Side-chain substitutions in a nanobody against a bacterial A/B barrel protein

The target is a bacterial stress-response A/B barrel domain-containing protein.

Target sequence: MTHNVFFWLKDNQNIKLFESEAIKLTLIDSVDRGTLGKTALTPEREVTDKSFTYHLSLSFSNIDAHNAYQDDSIHKDFVSKCKDMWERVIVYDTEDII

Starting nanobody, numbered sequentially rather than by an antibody scheme: QWQLVESGGGLVQAGGSLRLSCTASGFIFSLNIIGWYRQTAGNEREWVALILPNGRAIYADSVKGRFTISRDNAKNTVYLQMNSLKPEDTAVYYCTAYDMRPGRPKQQYWGQGTPVTVSS

Modelled complex:
């Protein structure tokens, strides 16, 4: 399964700190693979939303691995340090068909 | 096979400096996240410093401003320069690498560790 998180950061935030703390999430043991990215320079289209600041993408072997990630002290530390930096967050969890 | 070999540990007085080295073989060094963890007796390994493929360094709060991580891709070597050492920095230091290649699960590899003792 893939856990996709989109962050909208407030203005004038310490983006280096956010990036450093978010990168540590990709290294949590229960995460199979993770990336941290920002809006790409693709053409603007009606269906394109470029308003987000960061995209965190994490893959897990199963739901138990996802739950272990949520309970990990690194994840709790990230929330504690960074939750006041964003004004909006949206999560899209997906199960692979292929 | 992936191999990580640490060196440079030893005994040093508080306020002193040490430079640790980690030489890697058997993988594409420049594409990996590489770094250092440490372990004190009776505790879990704790994160110290990481260096990204682009050279960006990330540090634990307890070592910021005192430790510097760098990489030499030509030598497949990562360095940890440890300055202003404190007795609480006493630990076994482990080099680690994360294999982050696309289309594969993340894998983590460890060296055998190098002991560092900081005397008061």
């Amino acid at each position: 399964m893939t856990h996709n998180v989109f962050f909208w950061l407030k203005d004038n935030q310490n983006i280096k700190l956010f990036e450093s703390e978010a990168i540590k999430l990709t290294l949590i043991d229960s995460v199979d693979r993770g990336t941290l990215g920002k809006t790409a320079l693709t053409p603007e289209r009606e269906v394109t939303d470029k308003s987000f600041t960061y995209h965190l993408s994490l893959s897990f072997s199963n739901i138990d691995a996802h739950n272990a990630y949520q309970d990990d002290s690194i994840h709790k530390d990230f929330v504690s340090k960074c939750k006041d930096m964003w004004e909006r967050v949206i999560v899209y969890d997906t199960e692979d068909i292929i | 096979q992936w191999q990580l070999v640490e060196s440079g540990g030893g005994l040093v007085q508080a306020g002193g400096s040490l430079r640790l080295s980690c030489t890697a073989s058997g993988f594409i060094f420049s594409l990996n996240i590489i770094g250092w963890y440490r372990q004190t007796a009776g505790n879990e390994r704790e994160w110290v410093a990481l260096i990204l493929p682009n050279g960006r360094a990330i540090y634990a709060d307890s070592v910021k401003g005192r430790f510097t991580i760098s990489r030499d891709n030509a030598k497949n070597t990562v360095y940890l320069q440890m300055n202003s050492l404190k007795p609480e920095d006493t630990a076994v230091y482990y080099c680690t690498a994360y294999d982050m290649r696309p289309g594969r699960p993340k894998q983590q590899y460890w060296g055998q560790g190098t002991p560092v003792t900081v005397s008061s």

All structures and effects described here are predictions, and none rests on a binding measurement.

The first candidate combines Ile33→Ser in the binder's CDR1 with Pro102→Trp in CDR3, and it ranks lower than the starting design. Ile33 only grazes target Leu27, as Pro102 does target Arg33, yet the variant cannot be placed reliably on the target. Such light contacts explain little, so these residues may matter more for loop shape.

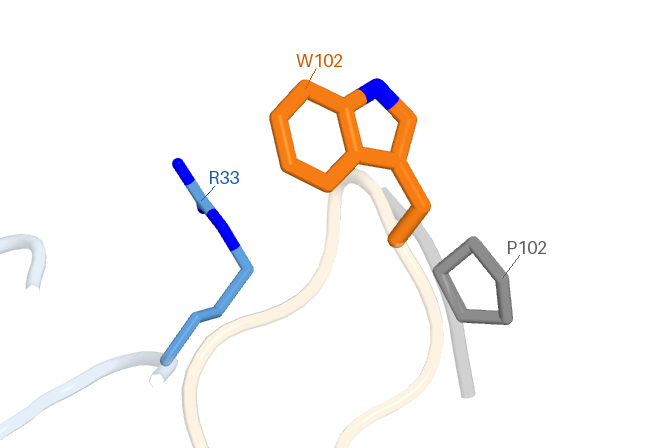
Pro102→Trp beside target Arg33, with the old side chain gray, the new one orange and the target blue. Throughout, dashed lines are the polar contacts of just the one model drawn; the text goes by what most predictions agree on, which may be fewer bonds.

Ile58→Leu in CDR2 comes with Tyr98→Asp in CDR3, and the predicted effect is strongly negative. In the starting design, Ile58 rests against target Ser20 and Ile23, and Tyr98 against target Leu27. The variant finds no convincing binding mode. Trading an aromatic ring for a carboxylate beside a leucine is a plausible cause.

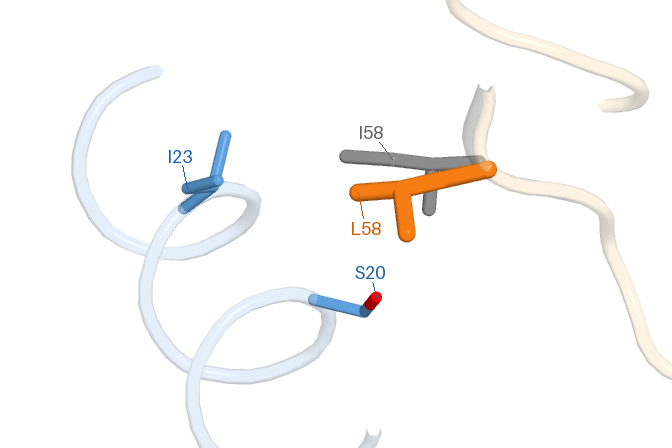
Ile58→Leu, overlaid on the earlier pose, with target Ser20 and Ile23.

Arg56→Met in CDR2 and Pro105→Asn in CDR3 are together expected to help. Arg56 forms a salt bridge with target Glu19 and hydrogen bonds to Ser20 and the Lys16 backbone, but it also brings its positive charge close to that lysine's. Neutral Met56 instead lies against target Glu19, Ser20 and Ile23. Where Pro105 only brushes target Asp32, Asn105 packs against it and hydrogen-bonds to Arg33. Either change could supply the gain, and this candidate becomes the running best.

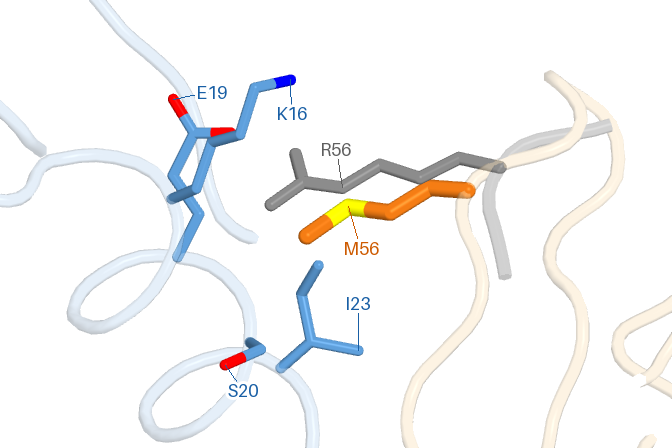
Arg56→Met with target Lys16, Glu19, Ser20 and Ile23.

With Asn105→Glu and Lys106→Val in CDR3, the design ranks far lower and has no dependable pose. Lys106 packs against target Leu27 and Val31, hydrogen-bonds to the backbone of Ile28 and Val31, and pairs its own backbone with that of Asp32. Valine lacks both the reach and the amino group, while Glu105 would put a negative charge beside target Asp32.

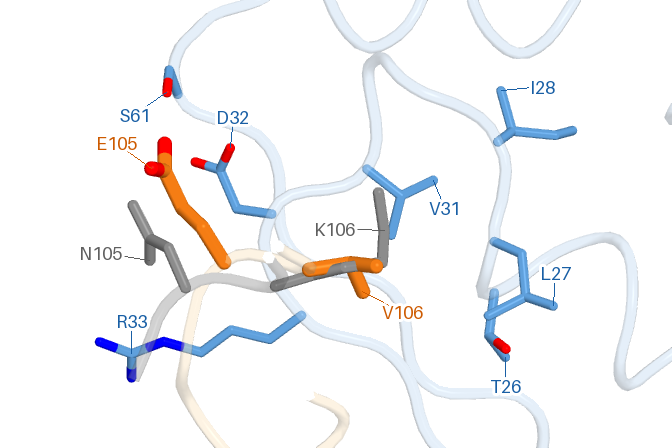
Lys106→Val and Asn105→Glu, overlaid on the earlier pose, near target Leu27, Val31, Asp32 and Arg33.

Gly103→Asp and Lys106→Trp, both in CDR3, are expected to hurt badly. No trustworthy complex emerges. Tryptophan offers ample packing surface but probably cannot reproduce the lysine's bonds to the target backbone. Gly103 hardly meets target Arg33, although its flexibility may serve the loop.

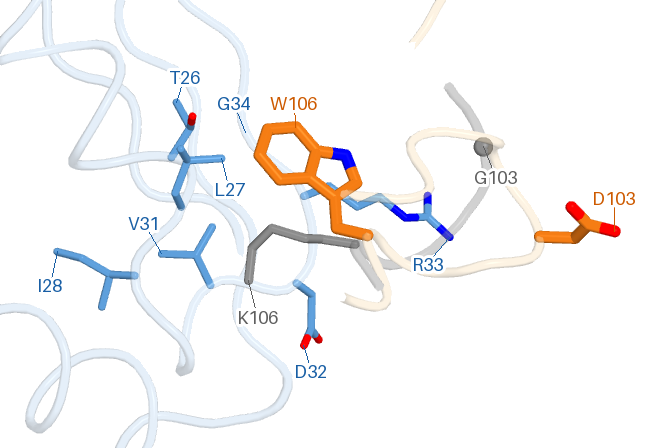
Lys106→Trp and Gly103→Asp, overlaid on the earlier pose, near target Leu27, Ile28, Val31 and Arg33.

Pairing Ile58→Leu with Arg104→Tyr in CDR3 leaves the ranking essentially unchanged. Leu58 keeps target Ser20 and Ile23 but misses Lys24, which Ile58 reaches in the running best. Tyr104 gives up a backbone hydrogen bond to target Arg33 and merely skims Asp32 and Arg33. Neither substitution is kept, but the tolerance of leucine here points to Tyr98→Asp as the likelier problem in the second candidate.

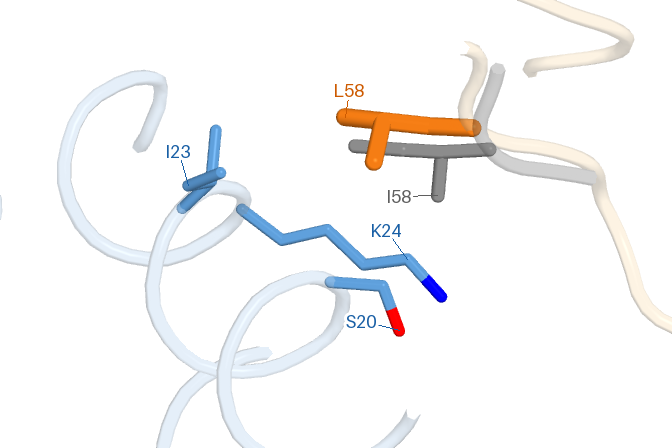
Ile58→Leu with target Ser20, Ile23 and Lys24.

For Ile34→Met in CDR1 together with Arg104→Gln, the predicted effect is positive. Binder residue 34 has no consistent target contact in either form, and Gln104 makes the same backbone hydrogen bond to target Arg33 as Arg104. The contacts therefore do not explain the gain, though removing a positive charge near that arginine may contribute. Both substitutions enter the running best.

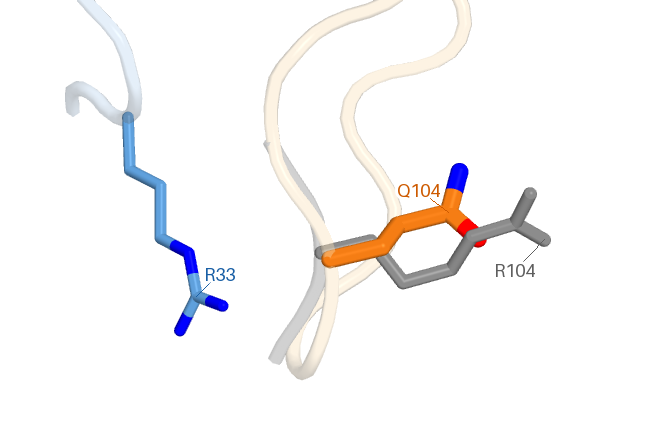
Arg104→Gln beside target Arg33.

The candidate carrying Ile58→Met and Asn105→Pro ranks lower. Methionine covers target Ser20 and Ile23 just as isoleucine does. Proline, however, loses the hydrogen bond to target Arg33 and most of the contact with Asp32, which makes it the more visible suspect. A new bond from the backbone of binder Arg101 to target Arg33 apparently does not compensate.

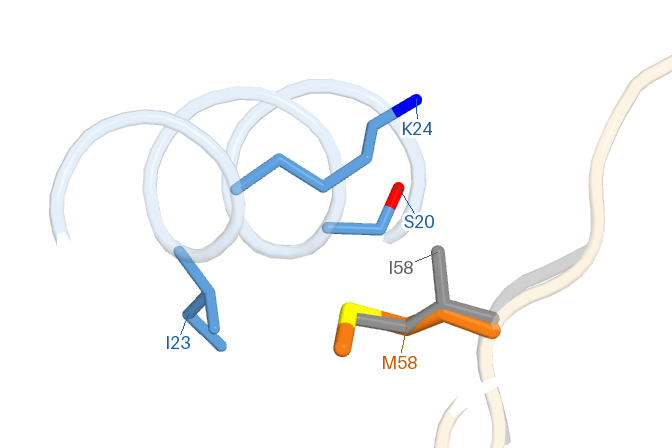
Ile58→Met with target Ser20, Ile23 and Lys24.

When Ile58→Met is joined by Lys106→Met, the predicted effect is sharply negative. The binder no longer settles into a credible position. Since the previous candidate keeps its pose with Met58, suspicion falls on position 106. Methionine mimics the lysine's long nonpolar stem but lacks its charged tip, suggesting that packing alone is insufficient there.

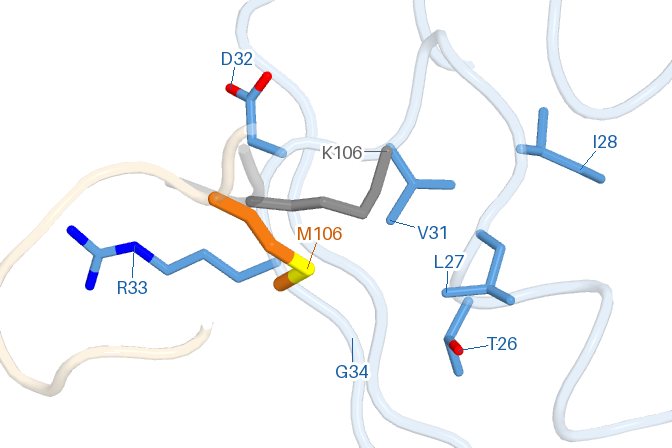
Lys106→Met, overlaid on the earlier pose, near target Leu27, Ile28, Val31 and Asp32.

Two CDR2 substitutions, Leu50→His and Ile58→Thr, are expected to hurt greatly. His50 still meets target Leu27, while Thr58 contacts target Ser20 and Lys24 in place of Ser20 and Ile23. Binder Met56 also loses target Ile23, binder Lys106 stops packing against target Val31, and binder Lys64 approaches the like-charged target Lys81. The more polar pair seems a poor cover for the hydrophobic face of this helix.

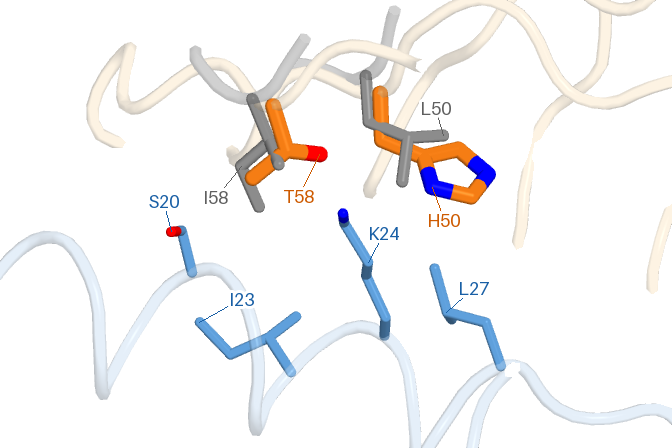
Ile58→Thr and Leu50→His with target Ser20, Ile23, Lys24 and Leu27.

Met56→Arg and Gln104→Arg restore two starting residues, and the design ranks lower. Arg56 recovers its salt bridge to target Glu19 and its hydrogen bonds, but gives up the methionine's packing, including that on target Ile23. Position 104 keeps its backbone bond to target Arg33, and binder Gly103 adds another. Extra polar bonds need not improve a design, perhaps because they must compete with water.

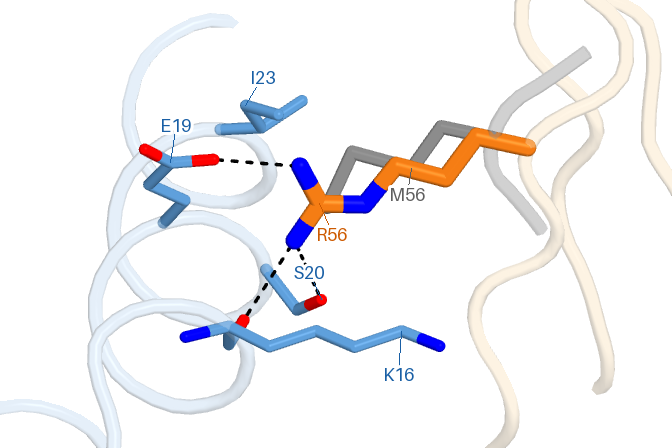
Met56→Arg with target Lys16, Glu19, Ser20 and Ile23.

In CDR3, Met100→Gln with Gln104→Tyr has a large negative predicted effect. The running best sets Met100 against target Leu27 and bonds the Gln104 backbone to target Arg33, whereas the variant's placement is uncertain. Tyr104 is tolerated in an earlier candidate, so a polar amide beside the target leucine is the more likely cause.

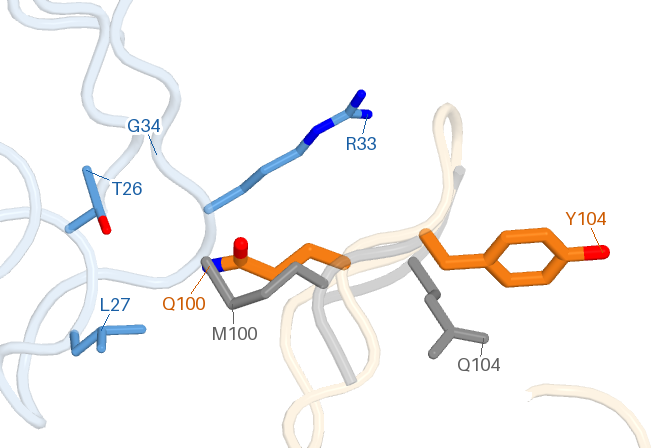
Met100→Gln and Gln104→Tyr with target Thr26, Leu27, Arg33 and Gly34.

Asn32→Leu in CDR1 and Ala57→Thr in CDR2 give a design that ranks higher. Neither binder position touches the target consistently, before or after, so direct contacts offer no explanation. An effect on the shape of the loops is possible but unproven. The running best now carries both substitutions.

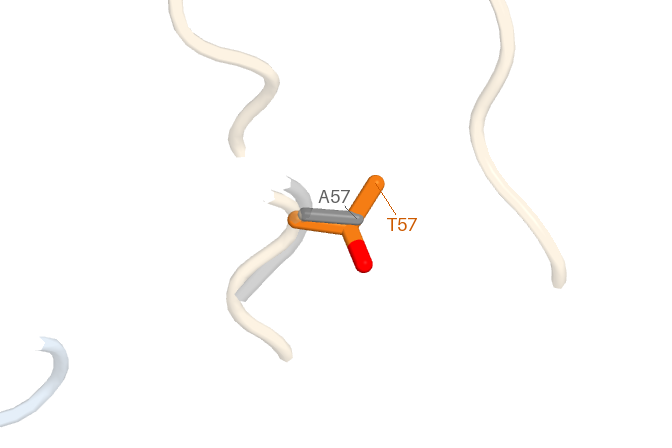
Ala57→Thr, with no target residue near enough to be drawn.

Tyr98→Val and Asn105→Gln are expected to hurt considerably. Val98 still touches target Leu27, but binder Met100 and Lys106 both lose it, as though the larger ring organizes that cluster. Gln105 stays against target Asp32 without bonding to Arg33, and binder Gln104 loses its bond to that arginine too. Binder Asp61 also nears the like-charged target Glu21.

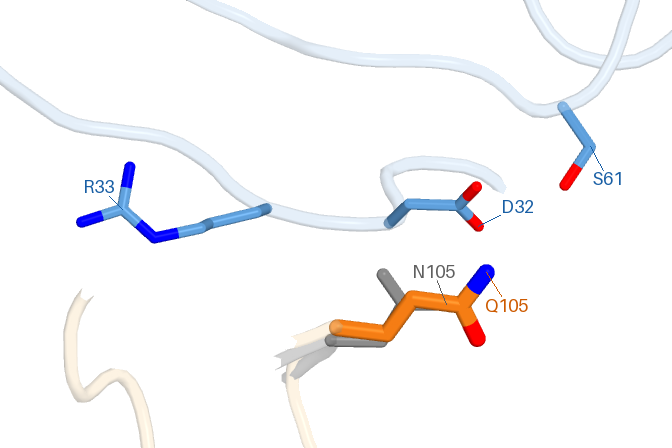
Asn105→Gln with target Asp32, Arg33 and Ser61.

Leu50→Val with Ile58→Thr ranks far lower. Val50 retains target Leu27, and Thr58 gains a hydrogen bond to the backbone of target Ser20 but again leaves Ile23. Binder Met56 loses target Ser20, and binder Lys106 loses target Leu27. New hydrogen bonds to target Lys24 and Thr26 do not appear to make up for the thinner packing.

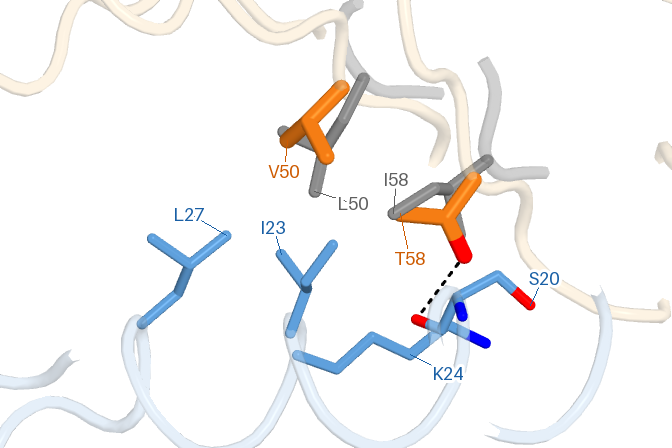
Ile58→Thr and Leu50→Val with target Ser20, Ile23, Lys24 and Leu27.

At the same positions, the predicted effect of Leu50→Ser and Ile58→Lys is heavily negative. The variant has no well-defined place on the target. Serine is probably too small and polar to replace leucine against target Leu27, and Lys58 would bring a positive charge to where isoleucine meets target Ser20, Ile23 and Lys24.

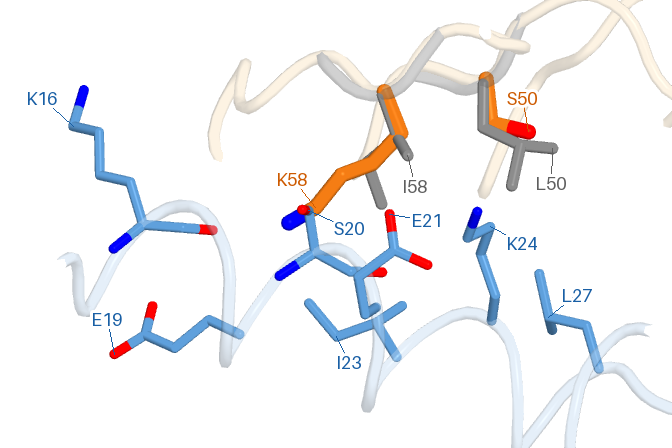
Ile58→Lys and Leu50→Ser, overlaid on the earlier pose, near target Ser20, Ile23, Lys24 and Leu27.

Gln104→Arg and Asn105→Pro return CDR3 to its starting sequence and are expected to hurt. The backbone bond from position 104 survives, but proline again forfeits the hydrogen bond to target Arg33 and close contact with Asp32. Binder Ile58 also slips off target Lys24. Both candidates that restore Pro105 rank lower, which supports asparagine here without isolating its effect.

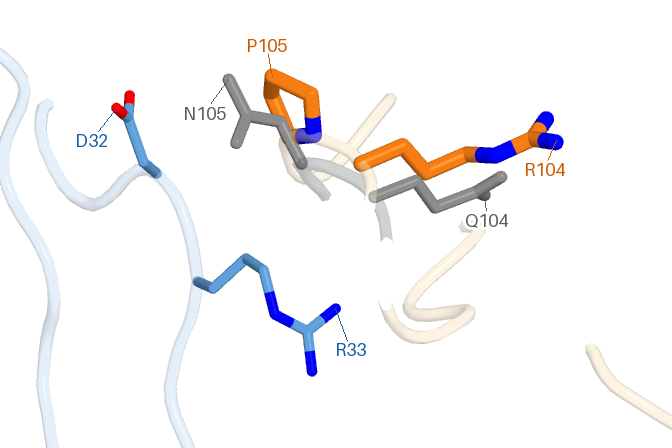
Asn105→Pro and Gln104→Arg with target Asp32 and Arg33.

Combining Ile58→Leu with Met100→Asn produces a design that ranks much lower. Leu58 keeps all the isoleucine's contacts. Asn100 exchanges packing on target Thr26 and Leu27 for hydrogen bonds to Arg33 and the Gly34 backbone. Meanwhile binder Leu50 loses target Leu27, and binder Asn105 loses its bond to target Arg33. Uncovering the target leucine probably costs more than the new bonds return.

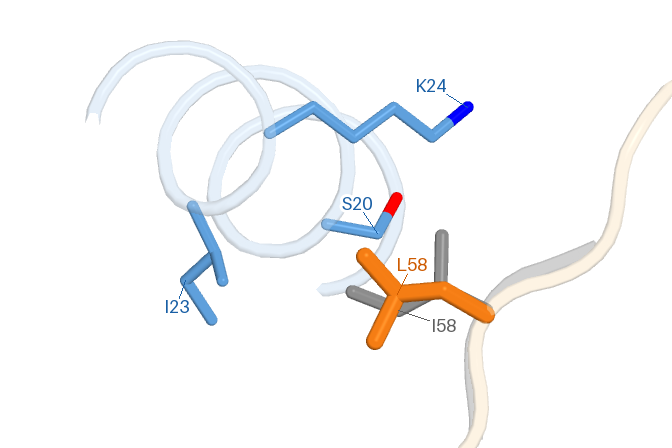
Ile58→Leu beside target Ser20, Ile23 and Lys24.

Met100→Val and Lys106→Val are expected to hurt severely, and no reliable complex is predicted. Valine is hydrophobic but short and branched. It may fail to reach target Thr26 and Leu27 from position 100, and at 106 its side chain cannot bond to the backbone of target Ile28 or Val31.

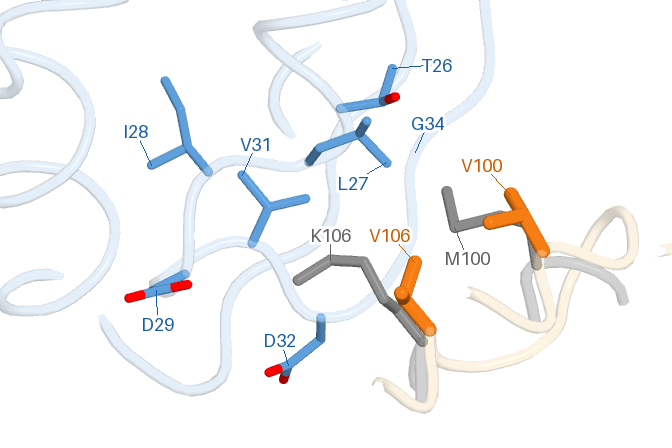
Lys106→Val and Met100→Val, overlaid on the earlier pose, near target Thr26, Leu27, Ile28 and Val31.

The best design overall carries Asn32→Leu, Ile34→Met, Arg56→Met, Ala57→Thr, Arg104→Gln and Pro105→Asn. It ranks far higher than the starting nanobody, and its interface is predicted with moderate confidence.

Final sequence: QWQLVESGGGLVQAGGSLRLSCTASGFIFSLLIMGWYRQTAGNEREWVALILPNGMTIYADSVKGRFTISRDNAKNTVYLQMNSLKPEDTAVYYCTAYDMRPGQNKQQYWGQGTPVTVSS

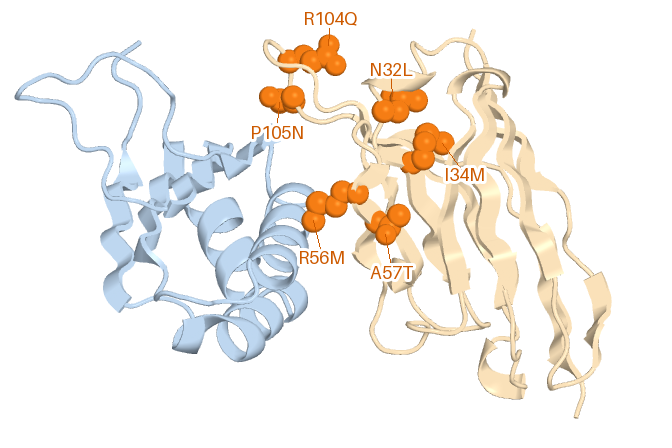
The final complex, with the target pale blue, the binder pale orange and the substituted side chains as orange spheres.

The predictions favor a binder that covers the target helix around Ile23 and Leu27 with sizeable, largely nonpolar side chains. Binder Leu52, Met56 and Ile58 gather on target Ile23, with leucine apparently tolerated at 58, while binder Leu50, Tyr98 and Met100 surround target Leu27. In the framework, Trp47 lies against target Lys24 and Asp61 forms a salt bridge with target Lys81, although these two, like Leu52, are never varied.

Along target residues 28 to 33, the predictions favor well-placed hydrogen bonds. Binder position 106 suits lysine, with its long stem and donor tip, and 105 suits the short amide of asparagine. Position 104 bonds through its backbone, with neutral glutamine in the best design.

Because the substitutions come in pairs, each individual preference is an inference. The pattern nonetheless argues against replacing binder Lys106, restoring Arg56 or Pro105, or putting smaller or more polar side chains at 50, 58, 98 and 100, even when they offer new hydrogen bonds.